The target is methylated-DNA--protein-cysteine methyltransferase from Thermococcus sibiricus.

Target sequence: MISIKSFQIGEKEIVIAILFDKKIQGITFSFDGEQFLQERVNALVEHLTNRGVKVNLEERDSELPALVYKILIGEIRNQDGLEYLSFEGTTPFEKKVYETLTKKVKRGEVITYGELAKMLRSSPRAIGGAMKRNPYPIIVPCHRVIASNNIGNYTPKREYKRFLLETEGVKTWTS

Starting nanobody, numbered sequentially along the chain: DVQLVESGGGLVQPGGSLRLSCAASGFTVSTAVMGWFRQAPGKEREFIGAIGTGRGIIYYADSEQGRFTISRDNSKNTLYLQMNSLRPEDTAVYYCAKINNKKVSLNVEEEVDYWGQGTLVTVSS

The two are predicted to dock like this:
Amino acid sequence: MISIKSFQIGEKEIVIAILFDKKIQGITFSFDGEQFLQERVNALVEHLTNRGVKVNLEERDSELPALVYKILIGEIRNQDGLEYLSFEGTTPFEKKVYETLTKKVKRGEVITYGELAKMLRSSPRAIGGAMKRNPYPIIVPCHRVIASNNIGNYTPKREYKRFLLETEGVKTWTS
Amino acid sequence: DVQLVESGGGLVQPGGSLRLSCAASGFTVSTAVMGWFRQAPGKEREFIGAIGTGRGIIYYADSEQGRFTISRDNSKNTLYLQMNSLRPEDTAVYYCAKINNKKVSLNVEEEVDYWGQGTLVTVSS
Repeated sequence: MISIKSFQIGEKEIVIAILFDKKIQGITFSFDGEQFLQERVNALVEHLTNRGVKVNLEERDSELPALVYKILIGEIRNQDGLEYLSFEGTTPFEKKVYETLTKKVKRGEVITYGELAKMLRSSPRAIGGAMKRNPYPIIVPCHRVIASNNIGNYTPKREYKRFLLETEGVKTWTS
Repeated sequence: DVQLVESGGGLVQPGGSLRLSCAASGFTVSTAVMGWFRQAPGKEREFIGAIGTGRGIIYYADSEQGRFTISRDNSKNTLYLQMNSLRPEDTAVYYCAKINNKKVSLNVEEEVDYWGQGTLVTVSS
């Protein structure tokens, strides 16, 4: 099913969409209105279906967007959100990366691609790929993974990552 | 008695636009996941996209590259496909479909419950 809700964070409106069956299959969001959210949902459905996941396009009311919003604003810990994730279509490596990141890097903290790669006995390139493909943003805090000398890239936009980090008290001029 | 009737096909020049309609009866379109497909001569049927229930979140397959728009008019119980910047390779029979399990996947055609009869679109000089 799909559940979509809007919330206020600072002076911005966030629109959060959750794809779910029993558990969360994927999360996407927009700071740029519902039209851009539809583009984000399209990309998420494509990603999931390419990985063999069946996605139900029935719209259904759910508490899941509010849960994700509470994690976003720090009312719920990221790791407490992991039990809601199906991990459908993720590789064993990706699941390990997502779980490790979510448990080890708390709100207000950051880690470099290289540091996370060392923890997982992997490479920065492999970590970067896993971050780009993350179907559970906000719960799995891929925005907290930065390059050595800058904040790094973010799908859909670098400005989204900058805003997420700033709401967590992380100053973006130092990375 | 579920029926889907496509219309609006015809001959159009490259770069032109066309709007296809799918008039539905026997069910309310907003309560179903509806899709558009096409079949070019000598090719397998290709998924274009689907519109969900409720507010109608839309999923487009990559093949149309942003040139096509799916919409729904609930007051007319009708699904639309707006096609812009048409190319000769868009020549096909276009089908609307009702998707039984409301699910999209790599094999979404296998989930189709009802097909329309199709409408021919020819893109040629």

All the structures and binding outcomes described here come from a model, and none has been measured.

The first step mutates binder Lys103 to Thr in CDR3, which is predicted to strengthen binding. The lysine lies along target Lys54, Val55 and Asn56, whereas the threonine touches only Lys54. Elsewhere, binder Ile57 gains contact with target Gln38. The benefit may come from removing a positive charge beside the target's lysine. This becomes the best design so far.

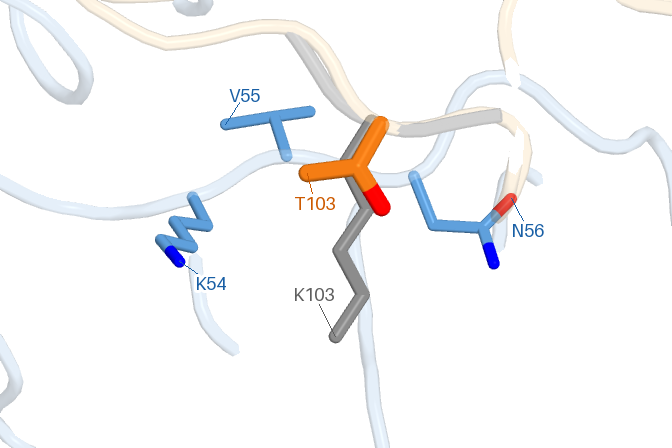
Binder Lys103 to Thr, with the old side chain in gray, the new one in orange and target Lys54, Val55 and Asn56 in blue. Here and below, any dashes link polar atoms that lie close in one sampled model; the text counts only contacts that most of the models share.

Step two combines Gly56 to His in CDR2 with Leu106 to His in CDR3, and predicted binding is essentially unchanged. Binder position 56 only grazes target Gln38 with either residue. Leu106 rests against target Thr49, which the histidine hardly reaches, and binder Thr53, Ile57 and Ser105 lose their packing on target Glu58, Gln38 and Lys54, respectively. These losses carry no evident net cost, but neither mutation is kept.

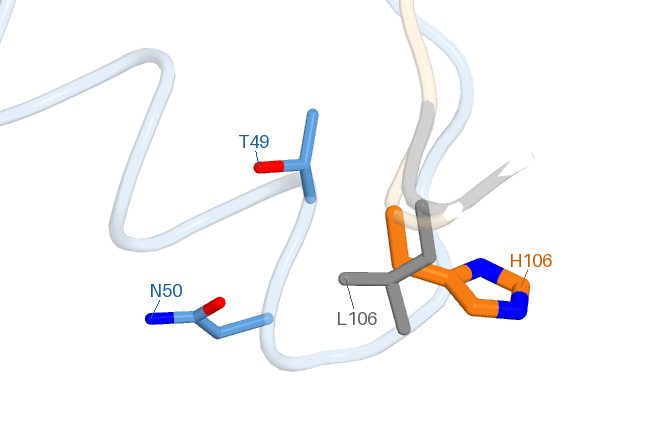
Binder Leu106 to His, beside target Thr49 and Asn50.

Step three, Ala50 to Phe in CDR2 with Leu106 to Tyr, is computed to be highly unfavorable. Beforehand, the alanine just reaches target Leu57 and the leucine sits on target Thr49; afterwards, the model cannot place the binder with confidence. There may be too little room for an aromatic ring at one or both sites, though the pair does not tell us which. Both are discarded.

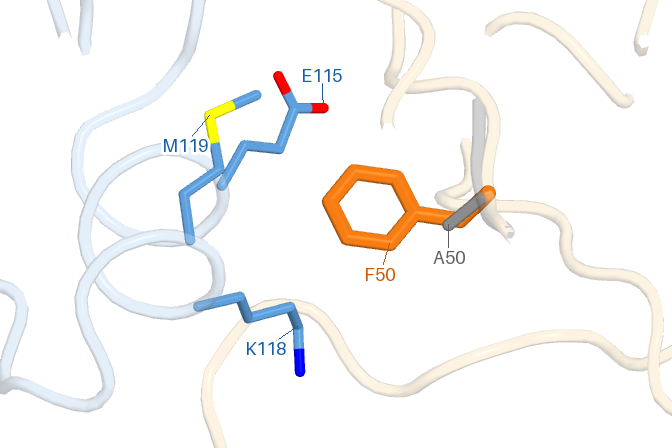
Binder Ala50 to Phe, with the old binder laid onto the new pose and target Glu115, Lys118 and Met119 drawn.

In step four, Gly54 to Lys in CDR2 is computed to be neutral. The glycine has only a glancing contact with target Glu59, while the lysine packs against that residue and hydrogen bonds to its backbone. Perhaps the cost of ordering a long, flexible side chain offsets the new contacts. The binder keeps Gly54.

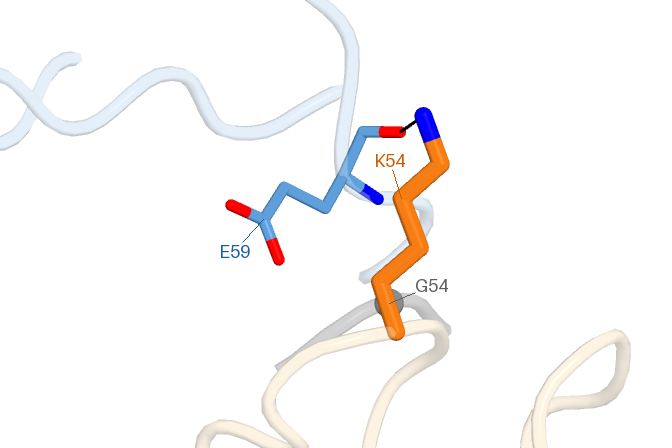
Binder Gly54 to Lys, next to target Glu59.

Step five changes Tyr59 to Thr in CDR2, and the result is expected to be a much weaker binder. The tyrosine lies against Asn42, Val45 and Glu46 on a target helix, and with threonine no reliable pose emerges. A short, branched side chain probably cannot cover neighboring helical turns as the broad ring does. Tyr59 stays.

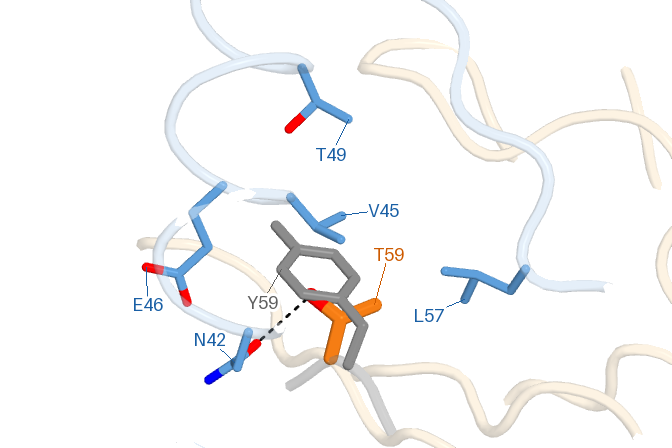
Binder Tyr59 to Thr, with target Asn42, Val45, Glu46, Thr49 and Leu57.

Step six pairs Tyr59 to Lys with Val104 to Thr in CDR3, making the design far less likely to bind, by the model. In the best design so far, Val104 shares a backbone hydrogen bond with target Val55 and packs against both Val55 and Leu57. Threonine has nearly the same shape but brings a hydroxyl to this nonpolar spot, and the double mutant has no dependable pose. Given step five, losing the tyrosine could be enough, so the threonine's own effect is unknown. Neither change is retained.

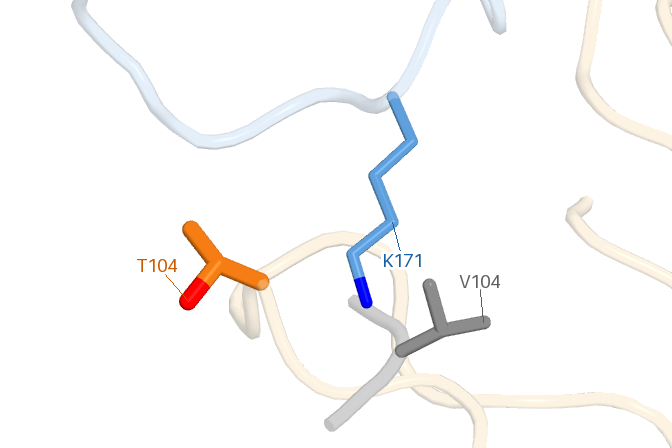
Binder Val104 to Thr, with the old binder superimposed on the new pose and target Lys171 shown.

Step seven, Arg55 to Lys in CDR2, is predicted to weaken binding greatly. The arginine forms salt bridges with target Glu34 and Glu59, packs against target Ile4 and Glu59, and hydrogen bonds to Glu59 through its own backbone. Lysine preserves the charge, yet the binder's placement becomes uncertain. The likely requirement is the flat guanidinium group, whose reach and multiple hydrogen bond donors suit it to bridging two carboxylates. The arginine is kept.

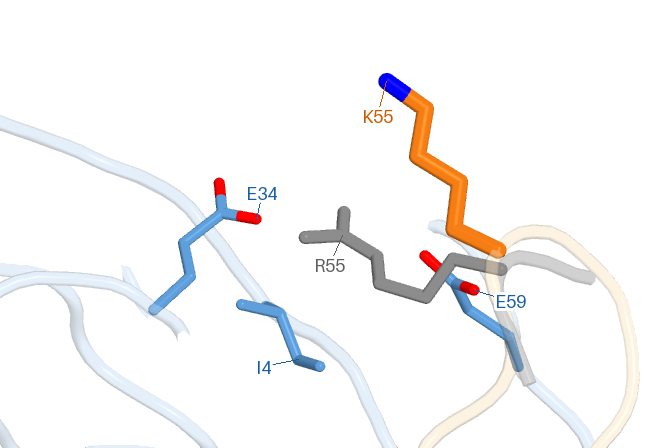
Binder Arg55 to Lys, among target Ile4, Glu34 and Glu59.

Val104 to Trp, in step eight, is computed to be strongly unfavorable. The valine sits against target Val55 and Leu57, where the two backbones are close enough to hydrogen bond, and the tryptophan variant yields no convincing complex. Being hydrophobic is apparently not sufficient here, since a bulky indole could push those backbones apart. The mutation is dropped.

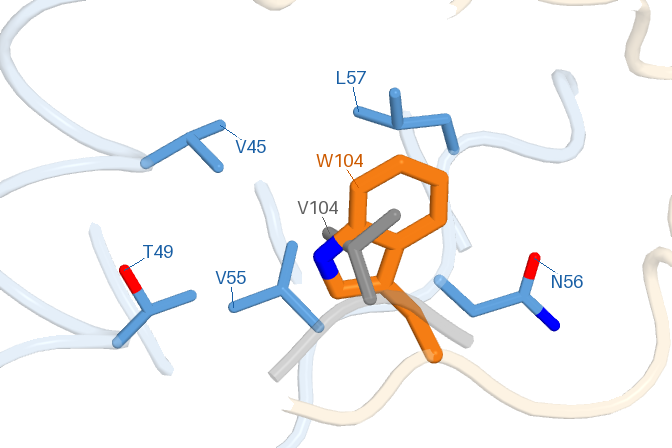
Binder Val104 to Trp, with target Val45, Thr49, Val55, Asn56 and Leu57.

Step nine mutates Thr53 to Met in CDR2 and is expected to give a far weaker binder. The threonine pairs its backbone with that of target Leu57, leans on Glu58 and hydrogen bonds to the backbone of Glu59. With methionine, the model finds no pose it can trust. The longer side chain lacks a hydroxyl and probably cannot reproduce this close polar fit to the target loop, so Thr53 remains.

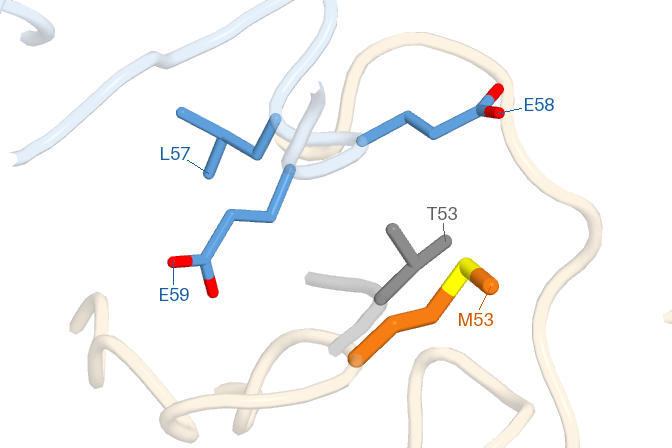
Binder Thr53 to Met, alongside target Leu57, Glu58 and Glu59.

In step ten, Thr53 to Asn together with Lys102 to Gln in CDR3 is predicted to weaken binding sharply. Binder Lys102 makes a backbone hydrogen bond with target Leu57, and it packs and forms a salt bridge with target Glu58. Both mutations therefore disturb the same stretch of loop, and the binder no longer docks convincingly. Asparagine is polar but may lack the geometry that threonine offers, although its effect is not separated from the glutamine's. Both are set aside.

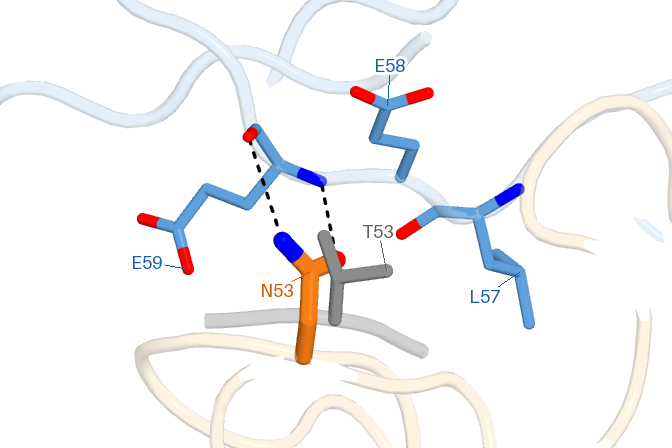
Binder Thr53 to Asn, near target Leu57, Glu58 and Glu59.

Step eleven, Ile58 to Val in CDR2, makes the design more likely to bind, by the model. The isoleucine only brushes target Gln38 and Asn42, and the valine only brushes Asn42, so the contacts do not explain the gain. Val58 joins Thr103 in the best design so far.

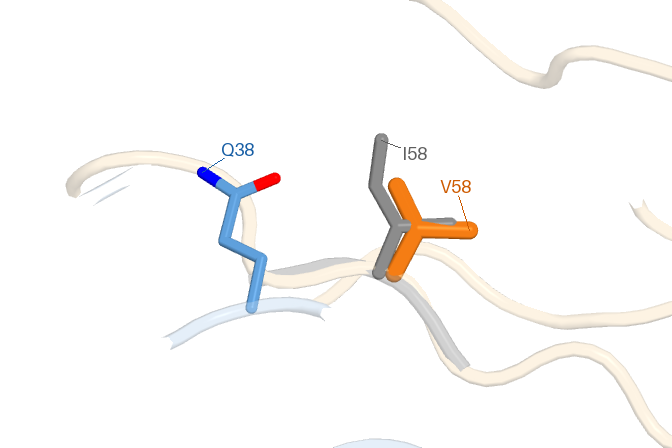
Binder Ile58 to Val, with target Gln38.

Step twelve combines Val33 to Asn in CDR1 with Gly54 to Leu, and is computed to be very unfavorable. Binder Val33 packs against target Leu57, while Gly54 scarcely meets target Glu59; the mutant cannot be positioned reliably. Since position 54 accepts lysine in step four, suspicion falls on placing a polar amide against the target's leucine. Still, Leu54 need not behave like Lys54, and neither mutation is tested alone. Neither goes forward.

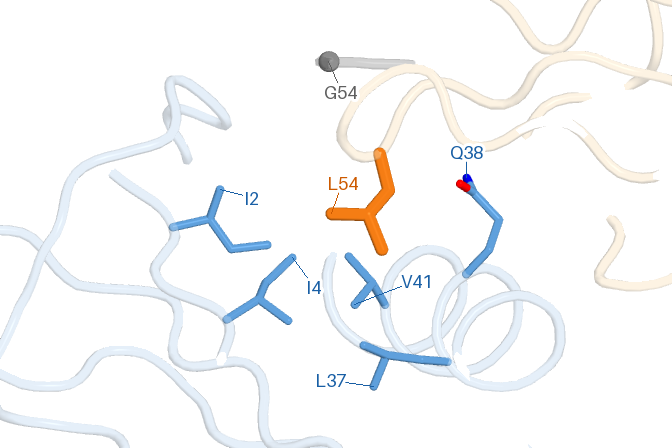
Binder Gly54 to Leu, with the old binder overlaid on the new pose and target Ile2, Ile4, Leu37, Gln38 and Val41 drawn.

In step thirteen, Lys102 to Gly leaves predicted binding about where it is. The packing and salt bridge with target Glu58 disappear, but the backbone hydrogen bond with target Leu57 survives. Binder Val33 now touches target Glu58, and binder Arg55 and Tyr59 gain hydrogen bonds to the target's Ile4 backbone and Thr49, respectively. Meanwhile, binder Ile57 loses its packing on target Ile2, as does Val104 on target Val55. The lysine side chain appears dispensable, but the mutation is not adopted at this step.

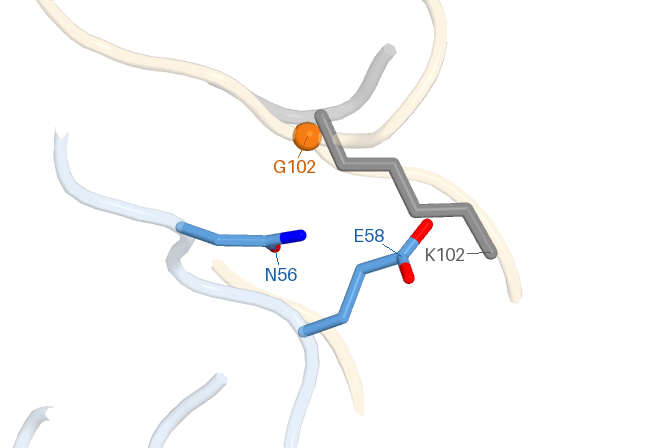
Binder Lys102 to Gly, beside target Asn56 and Glu58.

Step fourteen, Leu106 to Asp, is predicted neither to strengthen nor to weaken binding. The leucine's packing on target Thr49 gives way to faint contacts with Thr49 and Gly52. Binder Asp62 picks up target Glu46, while binder Ser105 lets go of target Lys54. Tolerance of so different a side chain suggests that position 106 is peripheral. Leucine is retained.

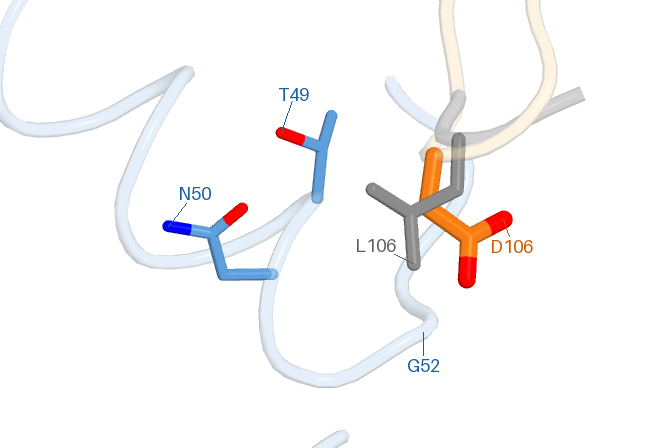
Binder Leu106 to Asp, with target Thr49, Asn50 and Gly52.

With Tyr59 to Asn and the CDR3 mutation Glu111 to Trp, the design in step fifteen is expected to be a much weaker binder. The pair removes both the ring lying on target Asn42, Val45 and Glu46 and the carboxylate that forms a salt bridge with target Lys54, leaving no well-defined pose. This resembles the other replacements of Tyr59, so it says little about Glu111 itself. Both original residues stay.

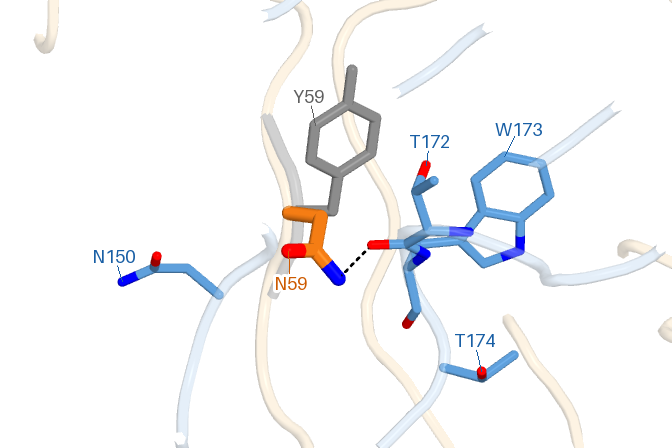
Binder Tyr59 to Asn, with the old binder laid onto the new pose and target Asn150, Thr172, Trp173 and Thr174 shown.

Step sixteen joins Thr31 to Lys in CDR1 with Lys102 to Gly, and is computed to be slightly favorable. Gly102 again keeps the backbone bond with target Leu57 and gives up target Glu58. Binder Arg55 gains a hydrogen bond to the backbone of target Ile4, the backbone of binder Asn101 gains one to target Asn56, and binder Val104 loses its packing on target Val55. The glycine alone is neutral, which hints at a small contribution from Lys31, but neither residue at position 31 contacts the target steadily, so the reason is unclear. Both mutations enter the best design so far.

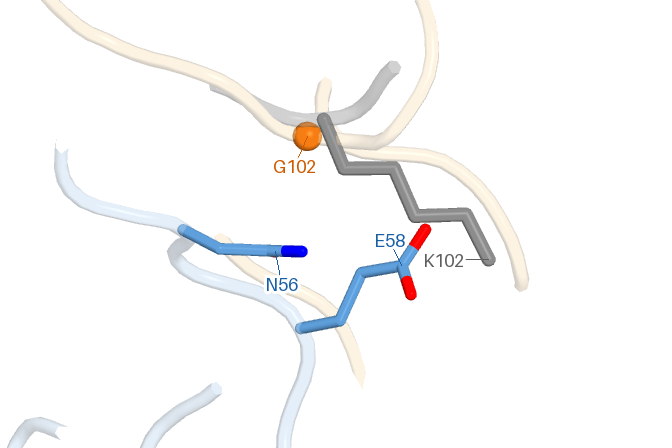
Binder Lys102 to Gly, with target Asn56 and Glu58 drawn.

In step seventeen, Val29 to Phe in CDR1 makes no appreciable difference to predicted binding. Neither side chain has a lasting contact with the target, which is probably why the extra bulk matters so little. Val29 is kept.

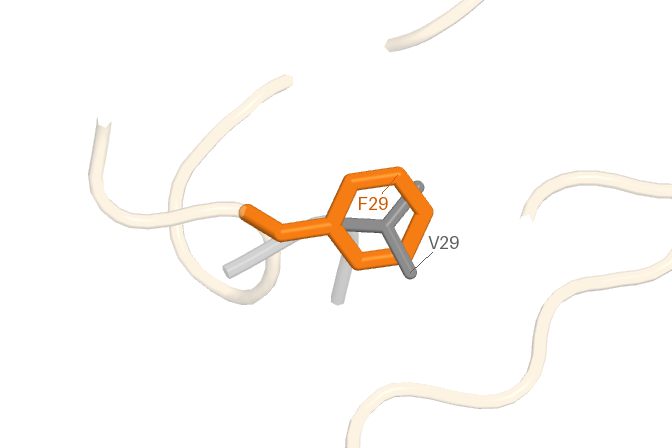
Binder Val29 to Phe, with no target residue close enough to be drawn.

The best design overall carries Thr31 to Lys, Ile58 to Val, Lys102 to Gly and Lys103 to Thr. It is expected to be a much stronger binder than the starting nanobody, and its interface is predicted with confidence.

Final sequence: DVQLVESGGGLVQPGGSLRLSCAASGFTVSKAVMGWFRQAPGKEREFIGAIGTGRGIVYYADSEQGRFTISRDNSKNTLYLQMNSLRPEDTAVYYCAKINNGTVSLNVEEEVDYWGQGTLVTVSS

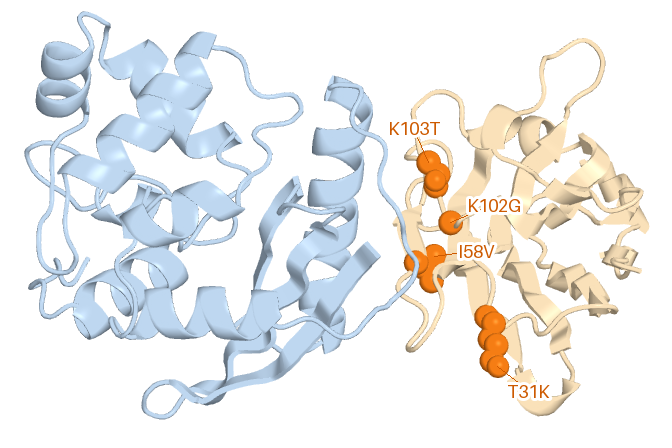
The whole final complex, with the target in pale blue, the binder in pale orange and the side chains that differ from the start as orange spheres.

Against this target, the predictions favor a binder that pairs its backbone with the loop from target Lys54 to Glu59 while covering the neighboring helix. Binder Thr53 and Gly102 hydrogen bond to the backbone of target Leu57, and Val104 to that of target Val55. Single mutations give the clearest support for four binder side chains: a small, hydroxyl-bearing threonine at 53, an arginine at 55 spanning target Glu34 and Glu59, an aromatic tyrosine at 59 on the helix, and a compact, nonpolar valine at 104. The binder's hydrophobic Val33 on target Leu57 and acidic Glu111 beside target Lys54 also look worth preserving, though each is changed only alongside another residue. Binder Ile57, against target Ile4, Gln38 and Val41, is untested.

Around that core, the predictions favor modest changes, namely an uncharged threonine at binder position 103, a smaller valine at 58 and, slightly, lysine at 31 together with glycine at 102. Positions 29, 54, 56 and 106 each tolerate some substitution without a predicted gain. What to avoid, by the model, is extra bulk at 53 or 104, loss of the ring at 59, and treating lysine as a substitute for arginine at 55.